# Fitting a helical minibinder to a homing endonuclease domain

How can a pair of helices grip a surface that combines small hydrophobic side chains, charged groups and exposed backbone? Nonpolar patches call for close packing, while polar atoms that lose their water need new partners. That is the problem posed by this site on the zinc-binding loop region of a homing endonuclease domain-containing protein from Branchiostoma floridae.

Target sequence: MAAFYRQRPSNVQEASLRYRIVTKTFVSAEGCIIWKGARTRKGYGKMKVTSGGREETLSPHRLLYFLDSGLDNLDPTMQVSHLCHEKRCVNLAHLSLEQNVVNQQRKNCFAEKHCMGHPQHPDCIIIH

Starting binder, 83 residues: MKRRRRRRRRRRRRRRRRIRRLRRQLRRIRRFARFLLEAFRIKIAKSPPADKAVVLAPYKKVKGHLRRQMREVRRELAEIKKE

Co-folded model of the target and the binder:
């Protein structure tokens, strides 16, 4: 769990982070906003963030979600899932804050190429 | 022959699909830009005076980035339309 998500950054830091994320993306014709920076072995985006003299590796999609959410903190047990099933996507319209069980359900939807529905949570966005 | 005619039809369909895809991409860039610029404008308005200039600089850079992406897509569209 990243310490960065335990409190909100300053307005200045937030603006800088938004710049760093967005300038390493491109908008696709399919509506995804694709991260072009460093990636984990599993294909998710990653970026280094320094706060209070500490360096942490964060996920751009989770970071951008947090910045735009207005939340004071981001619960480490919650996941920011990709509705579009594009691991590089940072489009907030394609992201959902949810429990792990819902995220696991979406993996089945992707495999079946059809959204099975998710009570209290948005449907998947199936892009082929 | 018939094979030649089929190849020309496939090329025209691919060209039209590519044009539609690029136009769609431009619309999505514009929509994303409007969303981001509005979010930045609100943040700047709510910032203390001392912070406004510091928040404005990243906004200008994000705006420039999106405009460059739009230029790239527009350039590609213009090239296709020249045949």
């Amino acid at each position: 769990m990243a310490a960065f998500y335990r409190q909100r950054p300053s307005n200045v830091q937030e603006a800088s982070l938004r710049y760093r994320i967005v300038t390493k993306t491109f908008v696709s014709a399919e509506g995804c906003i694709i991260w072009k920076g460093a990636r984990t072995r599993k294909g998710y985006g990653k970026m280094k963030v320094t706060s209070g003299g500490r360096e942490e590796t964060l996920s751009p999609h989770r970071l951008l979600y947090f910045l735009d959410s207005g939340l004071d903190n981001l619960d480490p047990t919650m996941q920011v899932s990709h509705l579009c099933h594009e691991k590089r996507c940072v489009n907030l319209a394609h992201l959902s804050l949810e429990q792990n069980v819902v995220n696991q359900q979406r993996k089945n939807c992707f495999a079946e190429k059809h959204c099975m529905g998710h009570p209290q949570h948005p449907d998947c966005i199936i892009i082929h | 022959m018939k094979r030649r005619r089929r190849r020309r039809r496939r090329r025209r369909r691919r060209r039209r699909r590519r044009i539609r895809r690029l136009r769609r991409q431009l619309r999505r860039i514009r929509r994303f830009a409007r969303f981001l610029l509005e979010a930045f404008r609100i943040k700047i308005a709510k910032s203390p005076p001392a912070d406004k200039a510091v928040v404005l600089a990243p906004y200008k850079k994000v705006k420039g980035h999106l405009r460059r992406q739009m230029r790239e897509v527009r350039r590609e569209l213009a090239e296709i339309k020249k045949e």

All structures and changes in binding described here come from computation, not from measurement. Each mutant is made from the best design so far, called the incumbent, and is compared with it.

## The target's strand and adjoining loop

What does Q69A, in the binder's second helix, do to binding?

Prediction: This mutant is expected to be a far weaker binder. Binder Gln69 lies against target Phe26 and Val27 and hydrogen-bonds to the Val27 backbone. Alanine cannot supply that bond, and the binder adopts a different pose, with Ala69 just grazing target Asn11 and Val12. The glutamine probably helps hold the binder in register along the strand.

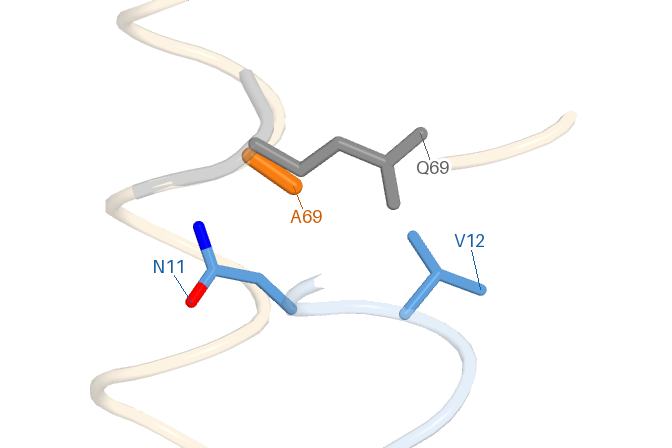
Q69A near target Asn11 and Val12, with the old binder overlaid on the new pose, the old side chain gray, the new one orange and target residues blue. Each close-up shows one of several predicted models, with close polar atoms joined by dashes; the text goes by what most predictions agree on, which may be fewer bonds.

How does R21A, in the first helix, compare with the starting design?

Prediction: A weaker binder is expected. Binder Arg21 rests on target Ala29 and forms a salt bridge with Glu30 in the same loop. Alanine loses the charge pair and hardly reaches Ala29, suggesting that arginine's length, charge or both are useful here.

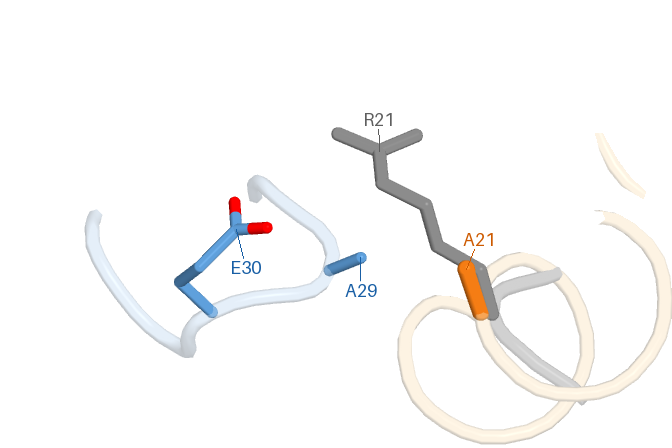
R21A beside target Ala29 and Glu30.

What happens when R24E in the first helix is paired with V55H in the second?

Prediction: The pair is expected to make a far weaker binder. Originally, binder Arg24 hydrogen-bonds to the backbone of target Ala29, and binder Val55 brushes target Asn11 and Ala15. The mutant cannot be placed reliably, so its contacts are unknown. Glutamate cannot donate arginine's hydrogen bond, and histidine is bulkier and more polar than valine, so either mutation could be responsible.

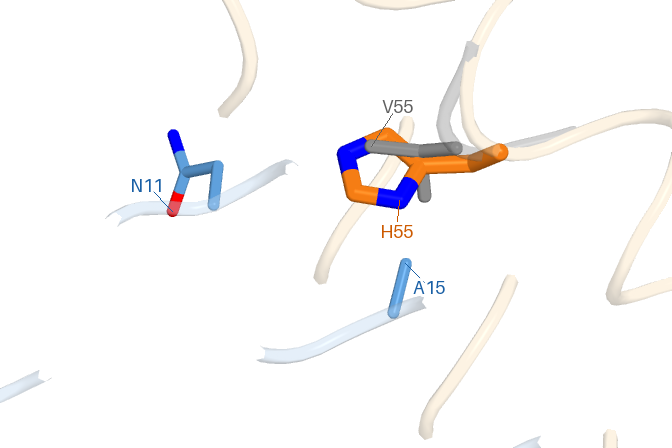
V55H with target Asn11 and Ala15.

## The helical patch around target Asn11

How does the starting design respond to I42R in the first helix together with V55I?

Prediction: The mutant is expected to be a stronger binder and becomes the incumbent, carrying both mutations forward. Binder position 42 has no lasting contact with the target before or after. Ile55, one carbon larger than valine, now packs against target Asn11, Val12 and Ala15, and binder Ser47 gains a hydrogen bond to target Asn11. Better filling of this patch is a plausible cause, although neither mutation is tested alone.

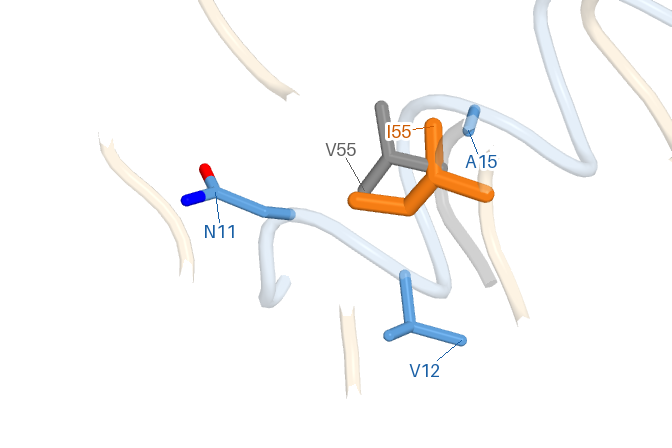
V55I among target Asn11, Val12 and Ala15.

## The surface around target Ala29

What follows from reversing a charge with R21E?

Prediction: The result is expected to be a weaker binder than the incumbent. Binder Glu21 loses the salt bridge to target Glu30 and only skims Ala29. Placing a carboxylate near another carboxylate may add repulsion, though the lost contacts could be explanation enough.

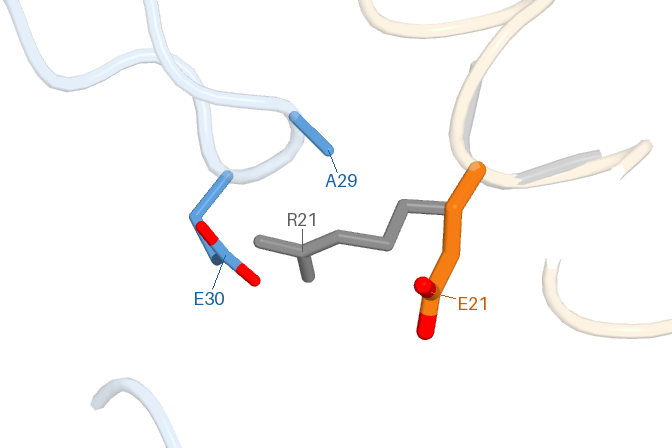
R21E beside target Ala29 and Glu30.

How do R21Y and I29L, both in the first helix, fare together?

Prediction: A much weaker binder is expected. In the incumbent, Arg21 pairs with target Glu30 and Ile29 sits against target Val27. Tyrosine removes the charge, while leucine moves the branch point of a packed side chain. No trustworthy pose emerges for the mutant, and the two effects cannot be separated.

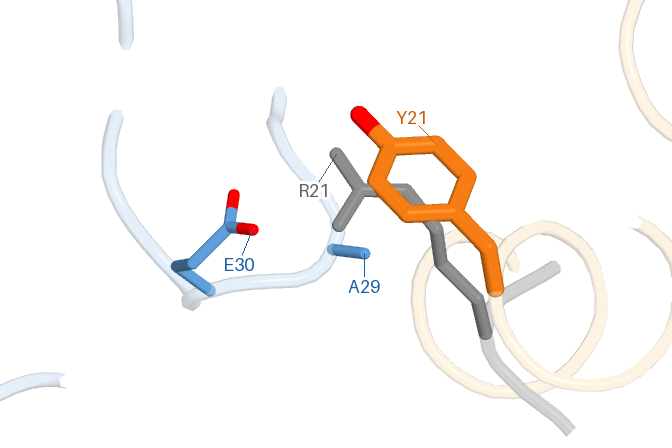
R21Y with target Ala29 and Glu30.

What if Q25N shortens a side chain in the first helix while V54I enlarges one in the second?

Prediction: This combination is expected to be a weaker binder. Binder Gln25 hydrogen-bonds to the backbone of target Val27 and touches Ser28 and Ala29, whereas Asn25 keeps only the Ala29 contact. Binder Gln69 also loses its bond to the target Thr25 backbone, while gaining packing on Val27. Binder position 54 meets target Val12 either way. The shorter amide's reach is the likelier cause, but it is not isolated.

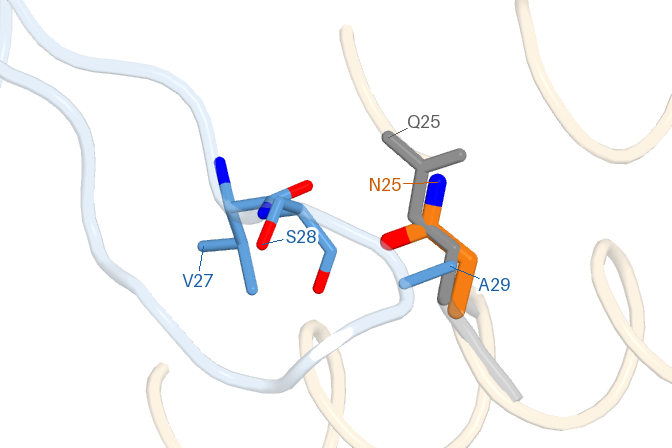
Q25N alongside target Val27, Ser28 and Ala29.

## The central helix face and the loop at target Gly31

Does replacing a ring in the first helix with F40L matter?

Prediction: Binding is expected to stay about the same, and the incumbent stands. Binder Phe40 covers target Ala15 and Arg18, while Leu40 makes no persistent contact. Elsewhere, binder Asp51 and Ile55 lose packing on the target helix, but Asp51 gains a hydrogen bond to target Asn11, and binder Phe32 and Gln69 pick up target Val27. These shifts may offset one another.

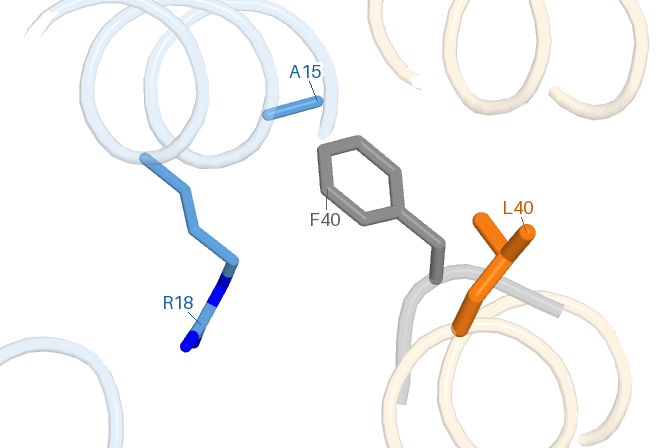
F40L near target Ala15 and Arg18.

What about introducing a ring one turn earlier, with L36F?

Prediction: The mutant is expected to be neither a stronger nor a weaker binder, and is not kept. Binder Leu36 touches target Val22, and Phe36 reaches Arg18 as well. However, binder Phe40 loses its own contact with that arginine, so one ring may simply take over from the other.

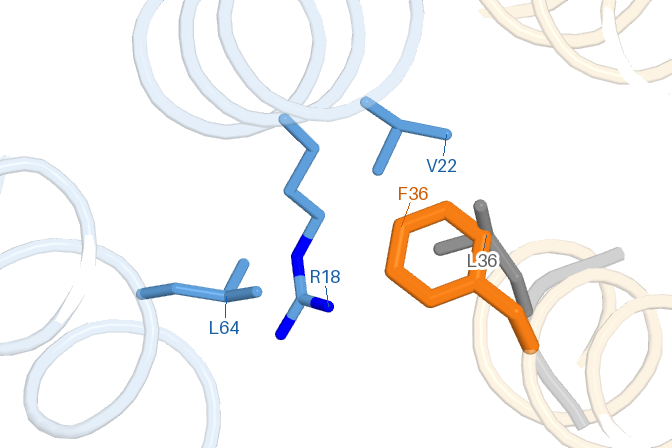
L36F with target Arg18, Val22 and Leu64.

How does R28M, which removes a charge from the first helix, affect binding?

Prediction: No appreciable change is expected, so arginine stays. Both side chains lie against target Gly31, and binder Arg24 gains packing on target Ala29. A long neutral side chain appears to serve here about as well as a charged one.

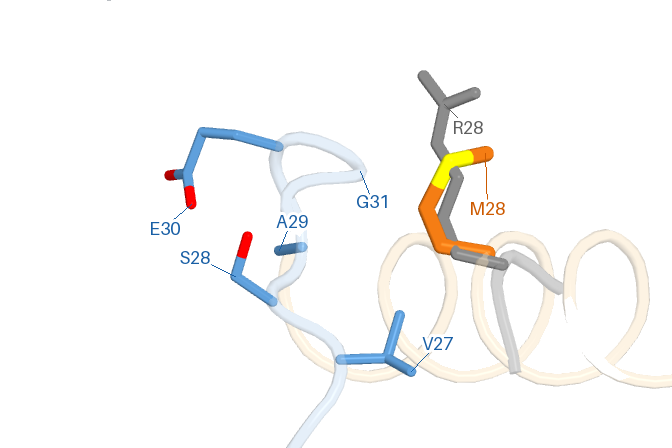
R28M beside the target stretch from Val27 to Gly31.

What does the unbranched side chain introduced by L36M do?

Prediction: It is expected to give a stronger binder, and L36M joins the incumbent. Binder Met36 keeps leucine's contact with target Val22 and adds Arg18, without displacing binder Phe40. Further packing appears between binder Arg28 and target Ala29, binder Phe32 and target Val27, and binder Phe35 and target Asp68. Phenylalanine at position 36 reaches the same target residues with no predicted benefit, so methionine's advantage may be the flexibility to fit among its neighbors.

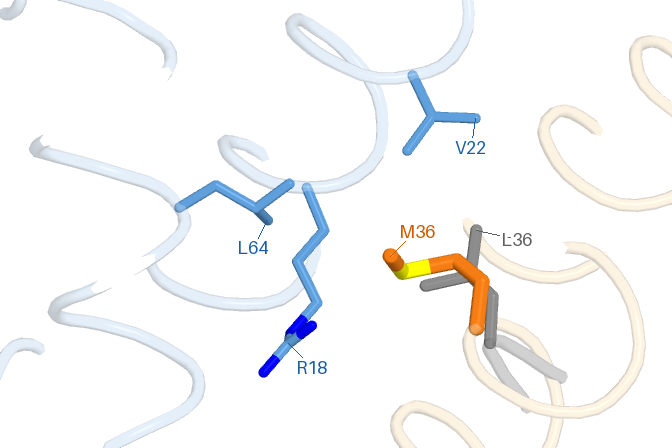
L36M with target Arg18, Val22 and Leu64.

## The flanks of the interface

What comes of combining R4P and K43L in the first helix?

Prediction: The mutant is expected to bind about as well as the incumbent, which remains in place. Binder position 4 has no regular target partner in either form. Leu43 gives up lysine's salt bridge to target Glu14, but still packs against Asn11 and Glu14 and adds Ala15. Binder Lys46 gains contact with target Asn11, while binder Gln25 loses target Ser28. Nonpolar packing may compensate for the missing charge pair.

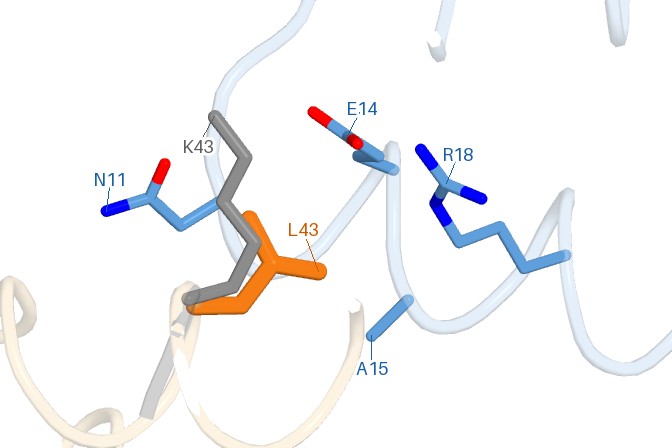
K43L among target Asn11, Glu14, Ala15 and Arg18.

How does a short, branched side chain perform in R28V?

Prediction: An equally strong binder, roughly, is expected, and the mutation is not retained. In this incumbent, Arg28 hydrogen-bonds to the target Ala29 backbone and lies along Ala29, Glu30 and Gly31. Valine instead meets target Val27, Gly31 and Ile33. Surrounding contacts shift too: binder Phe32 trades target Val27 for Leu64, and binder Arg21 loses its salt bridge. This looks like an even exchange of polar contacts for hydrophobic ones.

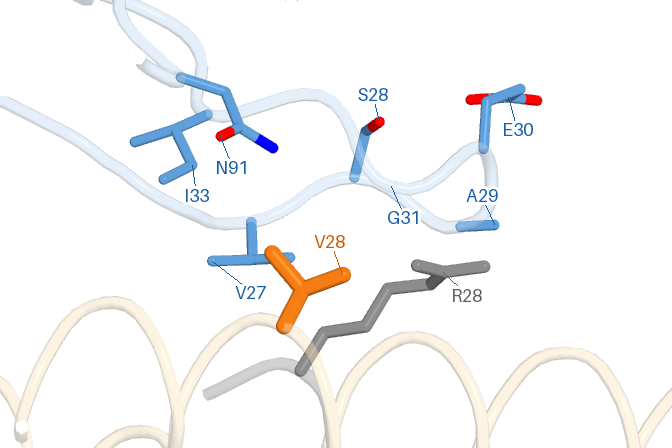
R28V with target Val27 through Gly31, Ile33 and Asn91.

What is the effect of P58F in the second helix?

Prediction: Binding is expected to be essentially unchanged, and proline stays. Binder Pro58 already rests on target Ala15 and Tyr19, and phenylalanine keeps both while adding Ser16. The contacts do not explain why the extra surface brings no gain.

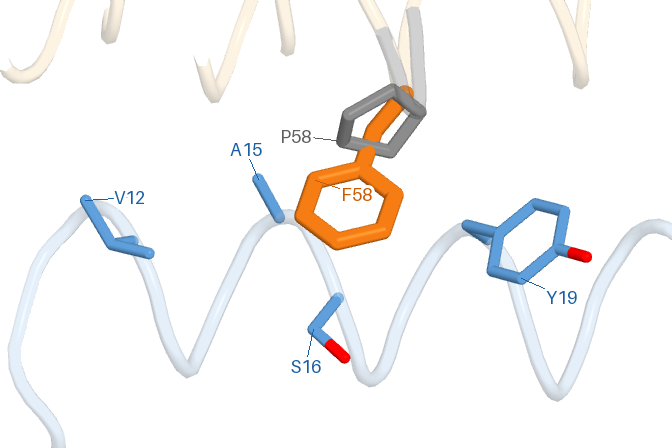
P58F near target Val12, Ala15, Ser16 and Tyr19.

What happens when R21E and K43L alter both flanks at once?

Prediction: This mutant is expected to bind comparably to the incumbent and does not replace it. The salt bridges to target Glu30 and Glu14 both disappear. Binder Glu21 scarcely touches target Ala29, and binder Arg28 stops packing there. Meanwhile, binder Leu43 adds target Ala15 and binder Lys46 settles against target Asn11. The earlier cost of R21E is not evident, perhaps because of this packing or because the binder now carries Met36.

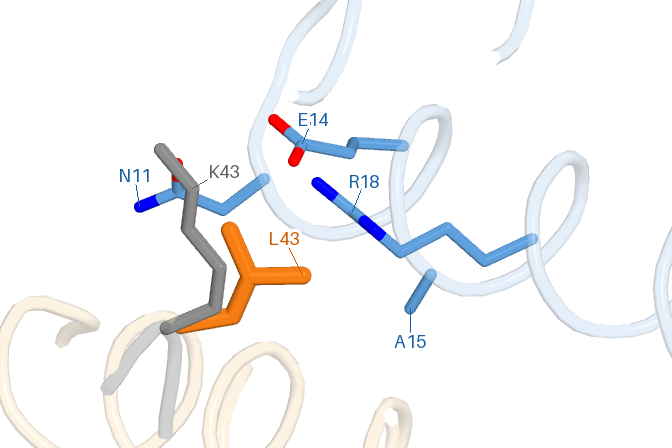
K43L beside target Asn11, Glu14, Ala15 and Arg18.

Does K46Q, at the end of the first helix, make a difference?

Prediction: Neither a stronger nor a weaker binder is expected, so lysine remains. Both side chains only graze target Asn11, which suggests that this position contributes little in the incumbent.

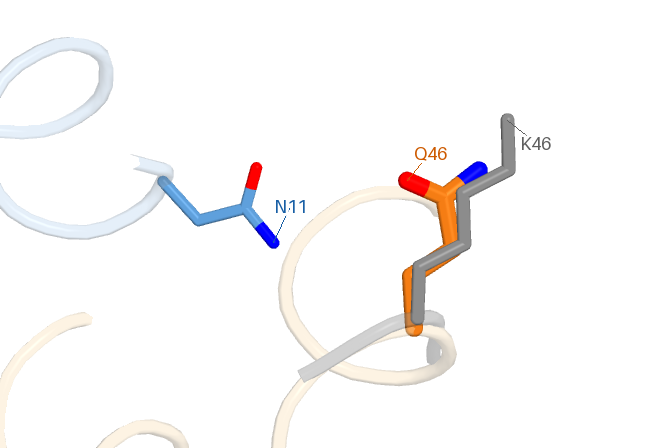
K46Q next to target Asn11.

How do R21E and R28V behave together, facing the same target loop?

Prediction: The pair is expected to leave binding about where it is, and the incumbent holds. Binder Glu21 packs against target Ala29 without a salt bridge, while binder Val28 exchanges arginine's backbone bond for a seat on target Val27, Gly31 and Ile33. Binder Arg24 and Gln25 gain packing on the loop and strand, as binder Phe32 and Phe35 lose contacts. The loop seems to accept more than one arrangement of partners.

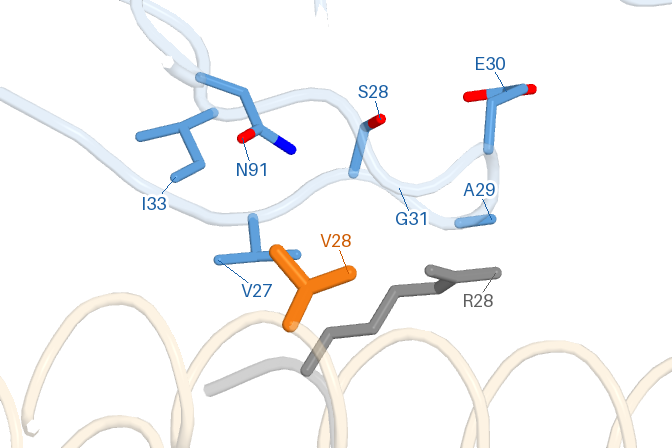
R28V alongside target Val27 through Gly31, Ile33 and Asn91.

## The whole interface

The best design overall carries L36M, I42R and V55I, and is expected to be a far stronger binder than the starting design.

Final sequence: MKRRRRRRRRRRRRRRRRIRRLRRQLRRIRRFARFMLEAFRRKIAKSPPADKAVILAPYKKVKGHLRRQMREVRRELAEIKKE

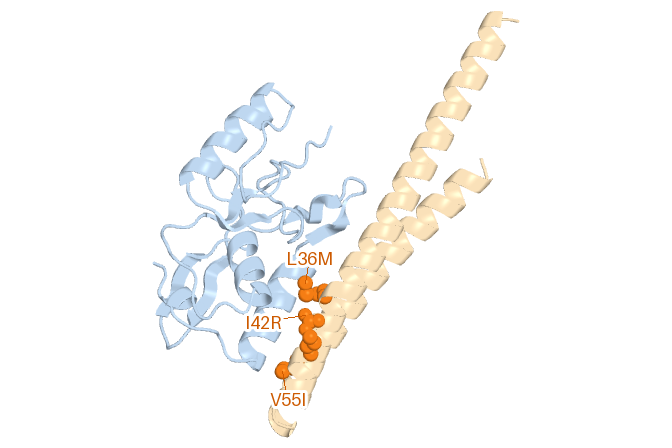
The final complex, with the target pale blue, the binder pale orange and the side chains changed by L36M, I42R and V55I as orange spheres.

On the target's helix, the predictions favor hydrophobic side chains that fit alongside their neighbors. The clearest case is flexible methionine at binder position 36, over target Arg18 and Val22. Isoleucine at binder position 55 suits the patch of target Asn11, Val12 and Ala15, although its benefit is seen only together with I42R. Binder Phe32, Val62, His65 and Leu66 also surround target Val22, but are untested. Added bulk is not enough by itself, since phenylalanine at binder position 36 or 58 brings no predicted gain.

Along the target's strand, the predictions favor polar side chains long enough to hydrogen-bond to the backbone: glutamine at binder position 69 and, less certainly, at 25. Arginine at binder position 21 is a sensible partner for target Glu30, though it is dispensable in some combinations. Binder positions 28 and 43 tolerate nonpolar replacements that preserve packing, and positions 40 and 46 accept leucine and glutamine, respectively.

The predictions argue against shortening the strand-binding glutamines or replacing binder Arg21 on its own. They also disfavor R24E with V55H and R21Y with I29L, pairs that each leave the binder without a dependable modelled pose.